Biochemist: A methionine on one of the target's helices sits in the middle of this site, with several greasy binder side chains around it. The target is a DUF4352 domain-containing protein from Mycobacteriaceae, and the binder is a 65-residue minibinder.

Target sequence: MITKVLLPLGFITSLLSACGGGGPSESHPTLIHVGGTGGGAETKVVTAQDGEPGAVGQQVHDGDLAFVVTRVSDAGTVGDVANPALQASATGTFVVVHLEVLNLGQGMRSFLGDEQKLKDATGKEYAPDSMANILARNAEQLEPGAELGPGAQKRSVLVYDVPRGTVPKEIDLHSDYNSKGTRVVLG

Starting design: MSEEYRRRYERLVRELFDDPEDRERAMDIIEIIVRVAGESEPLDDGMIEKVYEFAKKKVEEFKNQ

Modelled complex:
């Protein structure tokens, strides 16, 4: 029986995994999974401090939604590389923002791409390009629709057509049209 | 796509292109975009126009290759 004490410890370890908790340096028991590969190991992210903007790779919150901006890149085109009819070309250049969205609430929530504003280094705001968003989402086979059920996590992409030379500074992420929002510094 | 939206797009596309093959290609592009937009992209008049103009542009680009 002593040799099988490892099975009870395995059970204890499973409980710790189920709780999602980490050491004191990890601040949130329910975390967005980001880029996890290999055997289902959970990739934990650090939550931004209250009142501070987050950074790329950090979890931020607004209302019942949590967000992690996972990548910021630029492109001349977005869409299905195998099908030019399903591609959009930027007028300037596309800034492409990839993020994870988690619903921490008890009810259905919506994440609406058009509400998520990009701000550049001069303070100018940009709304996403709706057509480019749709085509990028299609090309990446992301789940359509805005709704997330309780506890659901969804990958999303936001595409902004900005003048060449624009320096992306931050993105304002909202759980709702009238929410306070939360900021993520991009660069 | 609802039948109302389909008829609106078909009217717009028919006025734009005389060639039935061009009309069919435009409608195919429109139907894919509307399906991918799903519930998160309401098809108000502004979005209908954007989808129509995108399809028009793509058919014109194909013809000029």
């Amino acid at each position: 029986m002593i040799t099988k004490v490892l099975l009870p410890l395995g059970f204890i370890t499973s409980l710790l995994s189920a709780c999602g908790g980490g050491g004191p340096s990890e601040s949130h028991p329910t975390l967005i999974h980001v880029g996890g590969t290999g055997g289902g190991a959970e990739t934990k992210v650090v939550t931004a401090q209250d009142g501070e903007p987050g950074a790329v790779g950090q979890q931020v919150h607004d209302g019942d939604l949590a967000f992690v901006v996972t990548r910021v890149s630029d492109a001349g085109t977005v869409g299905d590389v195998a099908n030019p009819a399903l591609q959009a070309s930027a007028t300037g250049t596309f800034v492409v923002v990839h993020l994870e969205v988690l619903n921490l609430g008890q009810g259905m929530r919506s994440f609406l791409g058009d509400e998520q504003k990009l701000k550049d280094a001069t303070g100018k705001e940009y709304a996403p390009d709706s057509m480019a968003n749709i085509l990028a989402r299609n090309a990446e086979q992301l789940e359509p629709g805005a709704e997330l059920g309780p506890g659901a996590q969804k990958r999303s992409v936001l595409v902004y057509d900005v003048p060449r030379g624009t320096v992306p500074k931050e993105i304002d992420l909202h759980s709702d049209y009238n929410s306070k929002g939360t900021r993520v510094v991009l660069g | 796509m609802s039948e109302e939206y389909r008829r609106r797009y078909e009217r717009l596309v028919r006025e734009l292109f005389d060639d039935p093959e061009d009309r069919e290609r435009a409608m195919d592009i429109i139907e894919i975009i509307v399906r991918v937009a799903g519930e998160s992209e309401p098809l108000d008049d502004g979005m209908i126009e954007k989808v129509y103009e995108f399809a028009k542009k793509k058919v014109e680009e194909f013809k000029n290759q």

How do they fit together?

Structural biologist: All structures and binding outcomes here are model predictions, and experiments might disagree. That methionine is the target's M131, which forms a hydrophobic helical surface with I134 and L135. The binder covers it with I33, V36 and A37 from helix 2, and V51 and F54 from helix 4. On one side, binder I29, I32 and K58 meet the target loop from P84 to Q87. On the other, the binder's helix 3 lies near target R137 and the loop from G145 to E147.

Biochemist: What does K58->L do to the binder?

Structural biologist: It gives a large predicted loss. The lysine lies against target A85 and hydrogen-bonds to the backbone of P84 and Q87. Leucine has no amino group to make those bonds, and the model can no longer place the binder reliably.

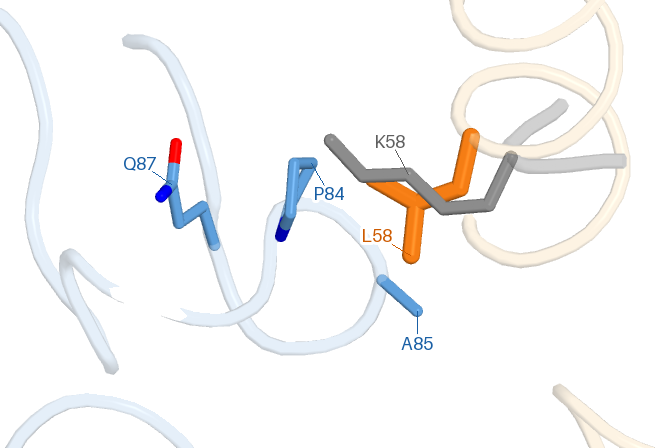
Binder change K58->L near target P84, A85 and Q87, with the old side chain gray, the new one orange and target residues blue. These views use one predicted model apiece and draw its polar contacts as dashes; the text counts only contacts that most of the models share.

Biochemist: And K58->I?

Structural biologist: That variant is far less likely to bind, by the model. Again no dependable arrangement emerges. Isoleucine branches differently from leucine, but it too offers the target loop only hydrocarbon.

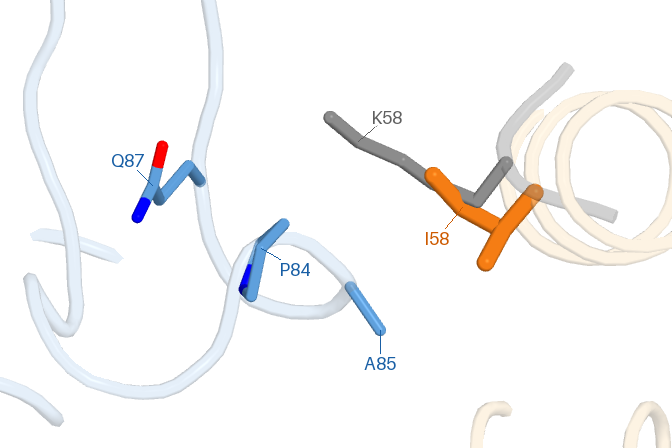
Binder change K58->I, with target P84, A85 and Q87.

Biochemist: What about S40->A, in helix 3?

Structural biologist: It is predicted to be tolerated, with essentially no change. Serine rests against target G145 and A146, while alanine just grazes L112 and A146. The hydroxyl seems to contribute little here. The starting sequence remains the working design.

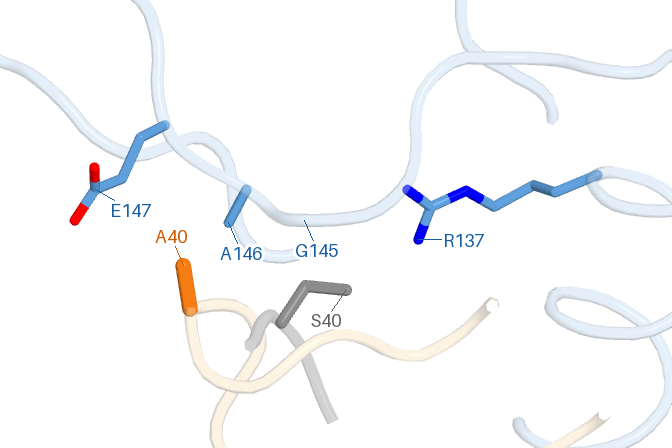
Binder change S40->A, with target R137, G145, A146 and E147.

Biochemist: How does F54->V fare?

Structural biologist: It is expected to be a much weaker binder. The phenylalanine ring spans target Q87, M131 and L135, touching both loop and helix. Valine is hydrophobic but probably too short to fill that space, and the binder's placement becomes uncertain.

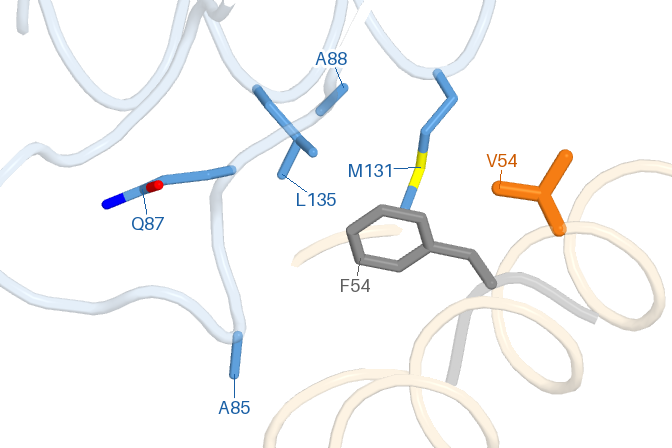
Binder change F54->V, with target A85, Q87, A88, M131 and L135.

Biochemist: What happens with K58->H?

Structural biologist: The variant is predicted to bind far worse, and the model settles on no trustworthy complex. Histidine can donate hydrogen bonds, but it is shorter, stiffer and mostly uncharged. Polarity alone apparently cannot replace lysine's grip on the target backbone.

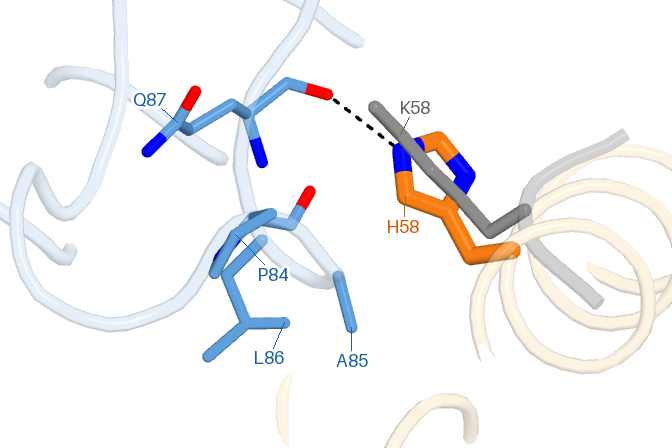
Binder change K58->H, with target P84, A85, L86 and Q87.

Biochemist: And E41->A?

Structural biologist: Predicted binding is about the same, so the working design stands. The glutamate forms a salt bridge with target R137 and touches I134, but it also sits near the like charge of target D114. Alanine makes no lasting contact, and binder S40 lets go of target G145. Losing an attraction and a repulsion together may roughly cancel.

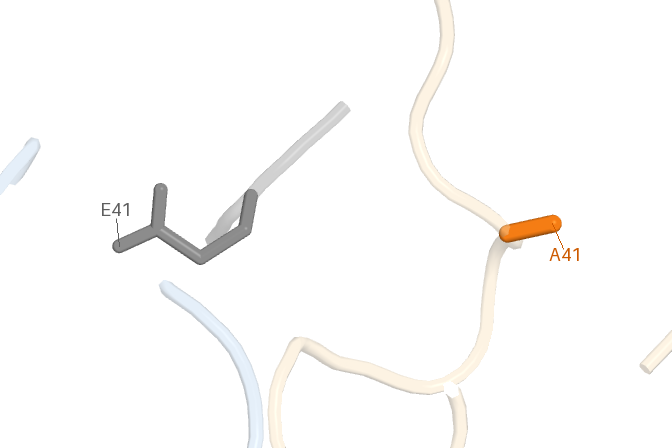
Binder change E41->A, with the old binder laid onto the new pose and no target residue near enough to draw.

Biochemist: What comes of F54->E?

Structural biologist: A clear predicted loss. Glutamate keeps the contact with target M131 but gives up Q87 and L135, and the binder shifts. Binder E39 gains a backbone-to-backbone hydrogen bond with target G145, and binder K50 bonds to target S130. Meanwhile, binder S40 and M47 leave target G145 and S130, respectively. The new polar contacts seem not to repay the loss of the ring.

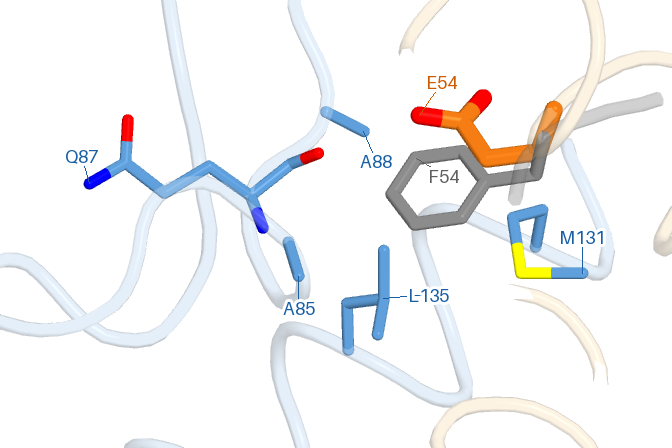
Binder change F54->E, with target A85, Q87, A88, M131 and L135.

Biochemist: What about I33->K, in helix 2?

Structural biologist: That is predicted to be severely damaging. Isoleucine nestles against target M131 and I134, whereas the lysine variant has no reliable docking position. Burying a charge against those nonpolar side chains is probably costly.

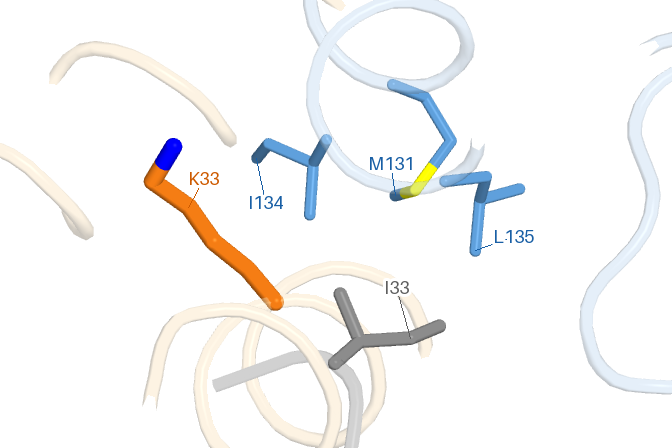
Binder change I33->K, with target M131, I134 and L135.

Biochemist: How does K58->T do?

Structural biologist: It is plainly less likely to bind, by the model. Threonine still touches target A85, but the hydrogen bonds to the P84 and Q87 backbone disappear, presumably beyond its reach. Binder E41 also loses its salt bridge with target R137. The loss is milder than with leucine, isoleucine or histidine, though the contacts don't establish why.

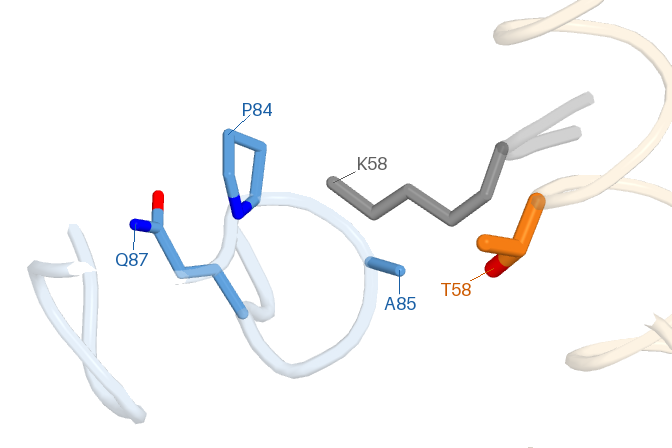
Binder change K58->T, with target P84, A85 and Q87.

Biochemist: And V36->M?

Structural biologist: A clear predicted gain, and this variant becomes the working design. Valine touches target I134 and N138. Methionine leaves I134 and lies along R137, N138 and P144, while its backbone hydrogen-bonds to R137 and to the backbone of G145. The longer, flexible side chain probably helps seat this end of helix 2 between the target's helix and loop. The gain comes even though binder S40 loses target G145 and binder E41 loses its salt bridge.

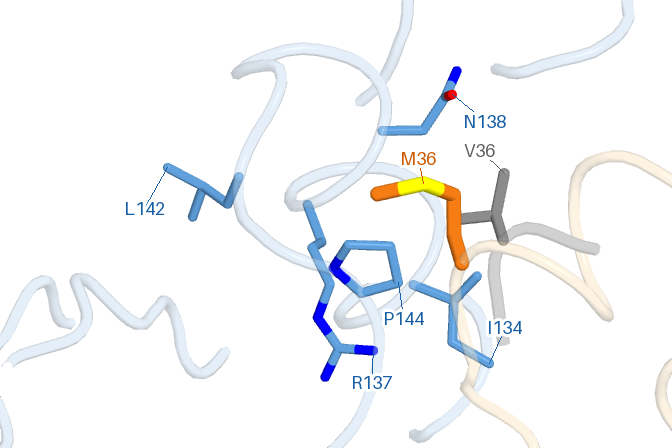
Binder change V36->M, with target I134, R137, N138, L142 and P144.

Biochemist: With M36 in place, what does I33->K do?

Structural biologist: It is expected to be a far weaker binder than the working design. The isoleucine's contacts with target M131 and I134 again give way to an uncertain complex. Methionine's added contacts apparently cannot offset a charge on that hydrophobic surface.

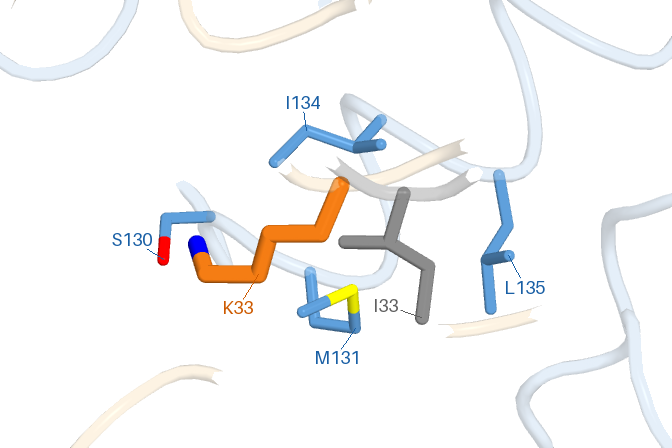
Binder change I33->K, with target S130, M131, I134 and L135.

Biochemist: What about K58->Y?

Structural biologist: The predicted loss is large. Tyrosine stays against target A85 but makes neither backbone hydrogen bond, to P84 or to Q87. It has length and a donor group, yet its rigid ring may be unable to put that group where lysine's flexible chain does.

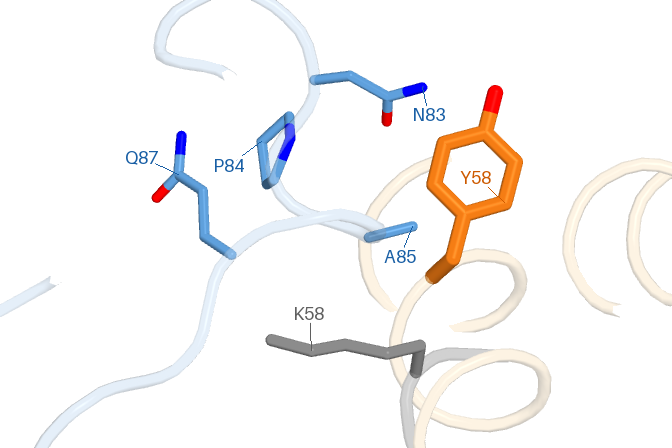
Binder change K58->Y, with target N83, P84, A85 and Q87.

Biochemist: And F54->D?

Structural biologist: This variant is predicted to bind much worse. In the working design the ring lies against target M131 and L135, but aspartate only brushes M131, and the binder moves. Binder R35 gains a hydrogen bond to target N138, and binder F62 meets target A85. However, binder M36 loses its bond to target R137, and binder K58 loses its bond to target P84 and its contact with A85. A short, charged side chain here seems to unsettle both ends of the interface.

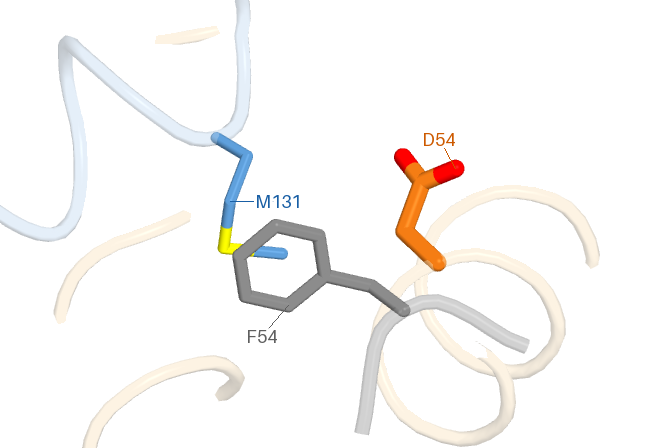
Binder change F54->D near target M131, with the old binder laid onto the new pose.

Biochemist: How does F54->Y compare?

Structural biologist: It is clearly less likely to bind than the working design, by the model. Tyrosine keeps the contacts with target M131 and L135 and adds hydrogen bonds to the backbone of A85 and Q87, so the contacts don't explain the loss. The hydroxyl may crowd the loop, or cost more to strip of water than its bonds return.

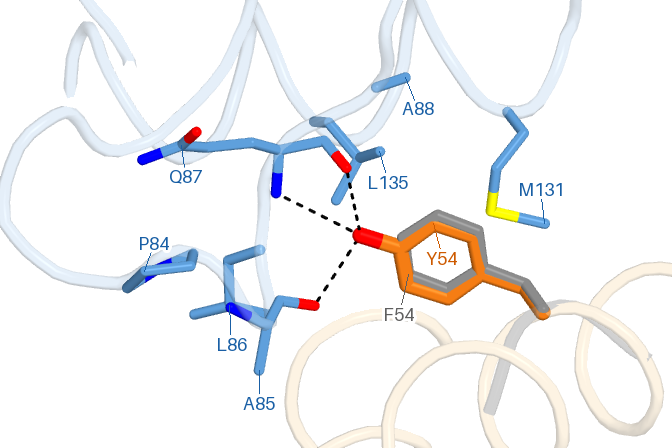
Binder change F54->Y, with target P84, A85, L86, Q87, A88, M131 and L135.

Biochemist: What does P42->A do, in helix 3?

Structural biologist: It is predicted to be clearly advantageous, and it joins the working design. Neither proline nor alanine here touches the target consistently, but neighboring binder E41 regains its salt bridge with target R137. Removing proline's backbone constraint may let helix 3 settle more favorably. The bridge may not be the cause, since E41->A made little difference in the starting design.

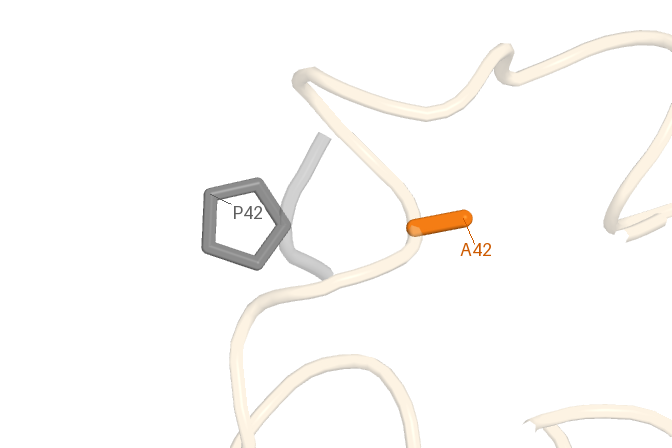
Binder change P42->A, with the old binder laid onto the new pose and no target residue near enough to draw.

Biochemist: Which design comes out best overall?

Structural biologist: The one carrying V36->M and P42->A. It is expected to be a far stronger binder than the start, and its interface is modelled with confidence.

Final design: MSEEYRRRYERLVRELFDDPEDRERAMDIIEIIVRMAGESEALDDGMIEKVYEFAKKKVEEFKNQ

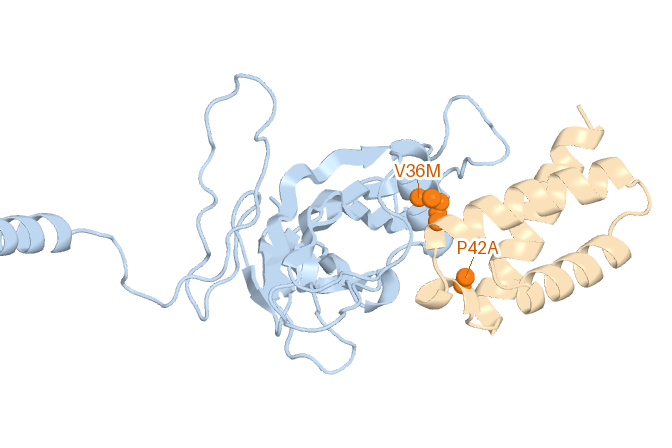
The whole final complex, with the target pale blue, the binder pale orange and the changed side chains, M36 and A42, as orange spheres.

Biochemist: So what does this target want from a binder?

Structural biologist: The predictions favor nonpolar cover for target M131, I134 and L135, supplied by binder I33, A37 and the plain aromatic ring of F54. At the target's P84 to Q87 loop, they favor binder K58, whose long, flexible side chain bonds to the backbone, with binder I29 and I32 nearby, though those are untested. Against target R137, N138 and P144, they prefer methionine to valine at binder position 36, and they prefer alanine to proline at 42.

Binder S40 and E41 end up bonding to target E147 and R137, respectively, but each tolerates alanine in the starting design. What the predictions argue against is lysine at binder position 33, a small, acidic or hydroxyl-bearing replacement for F54, and any substitute for K58 that gives up its hydrogen bonds to the target backbone.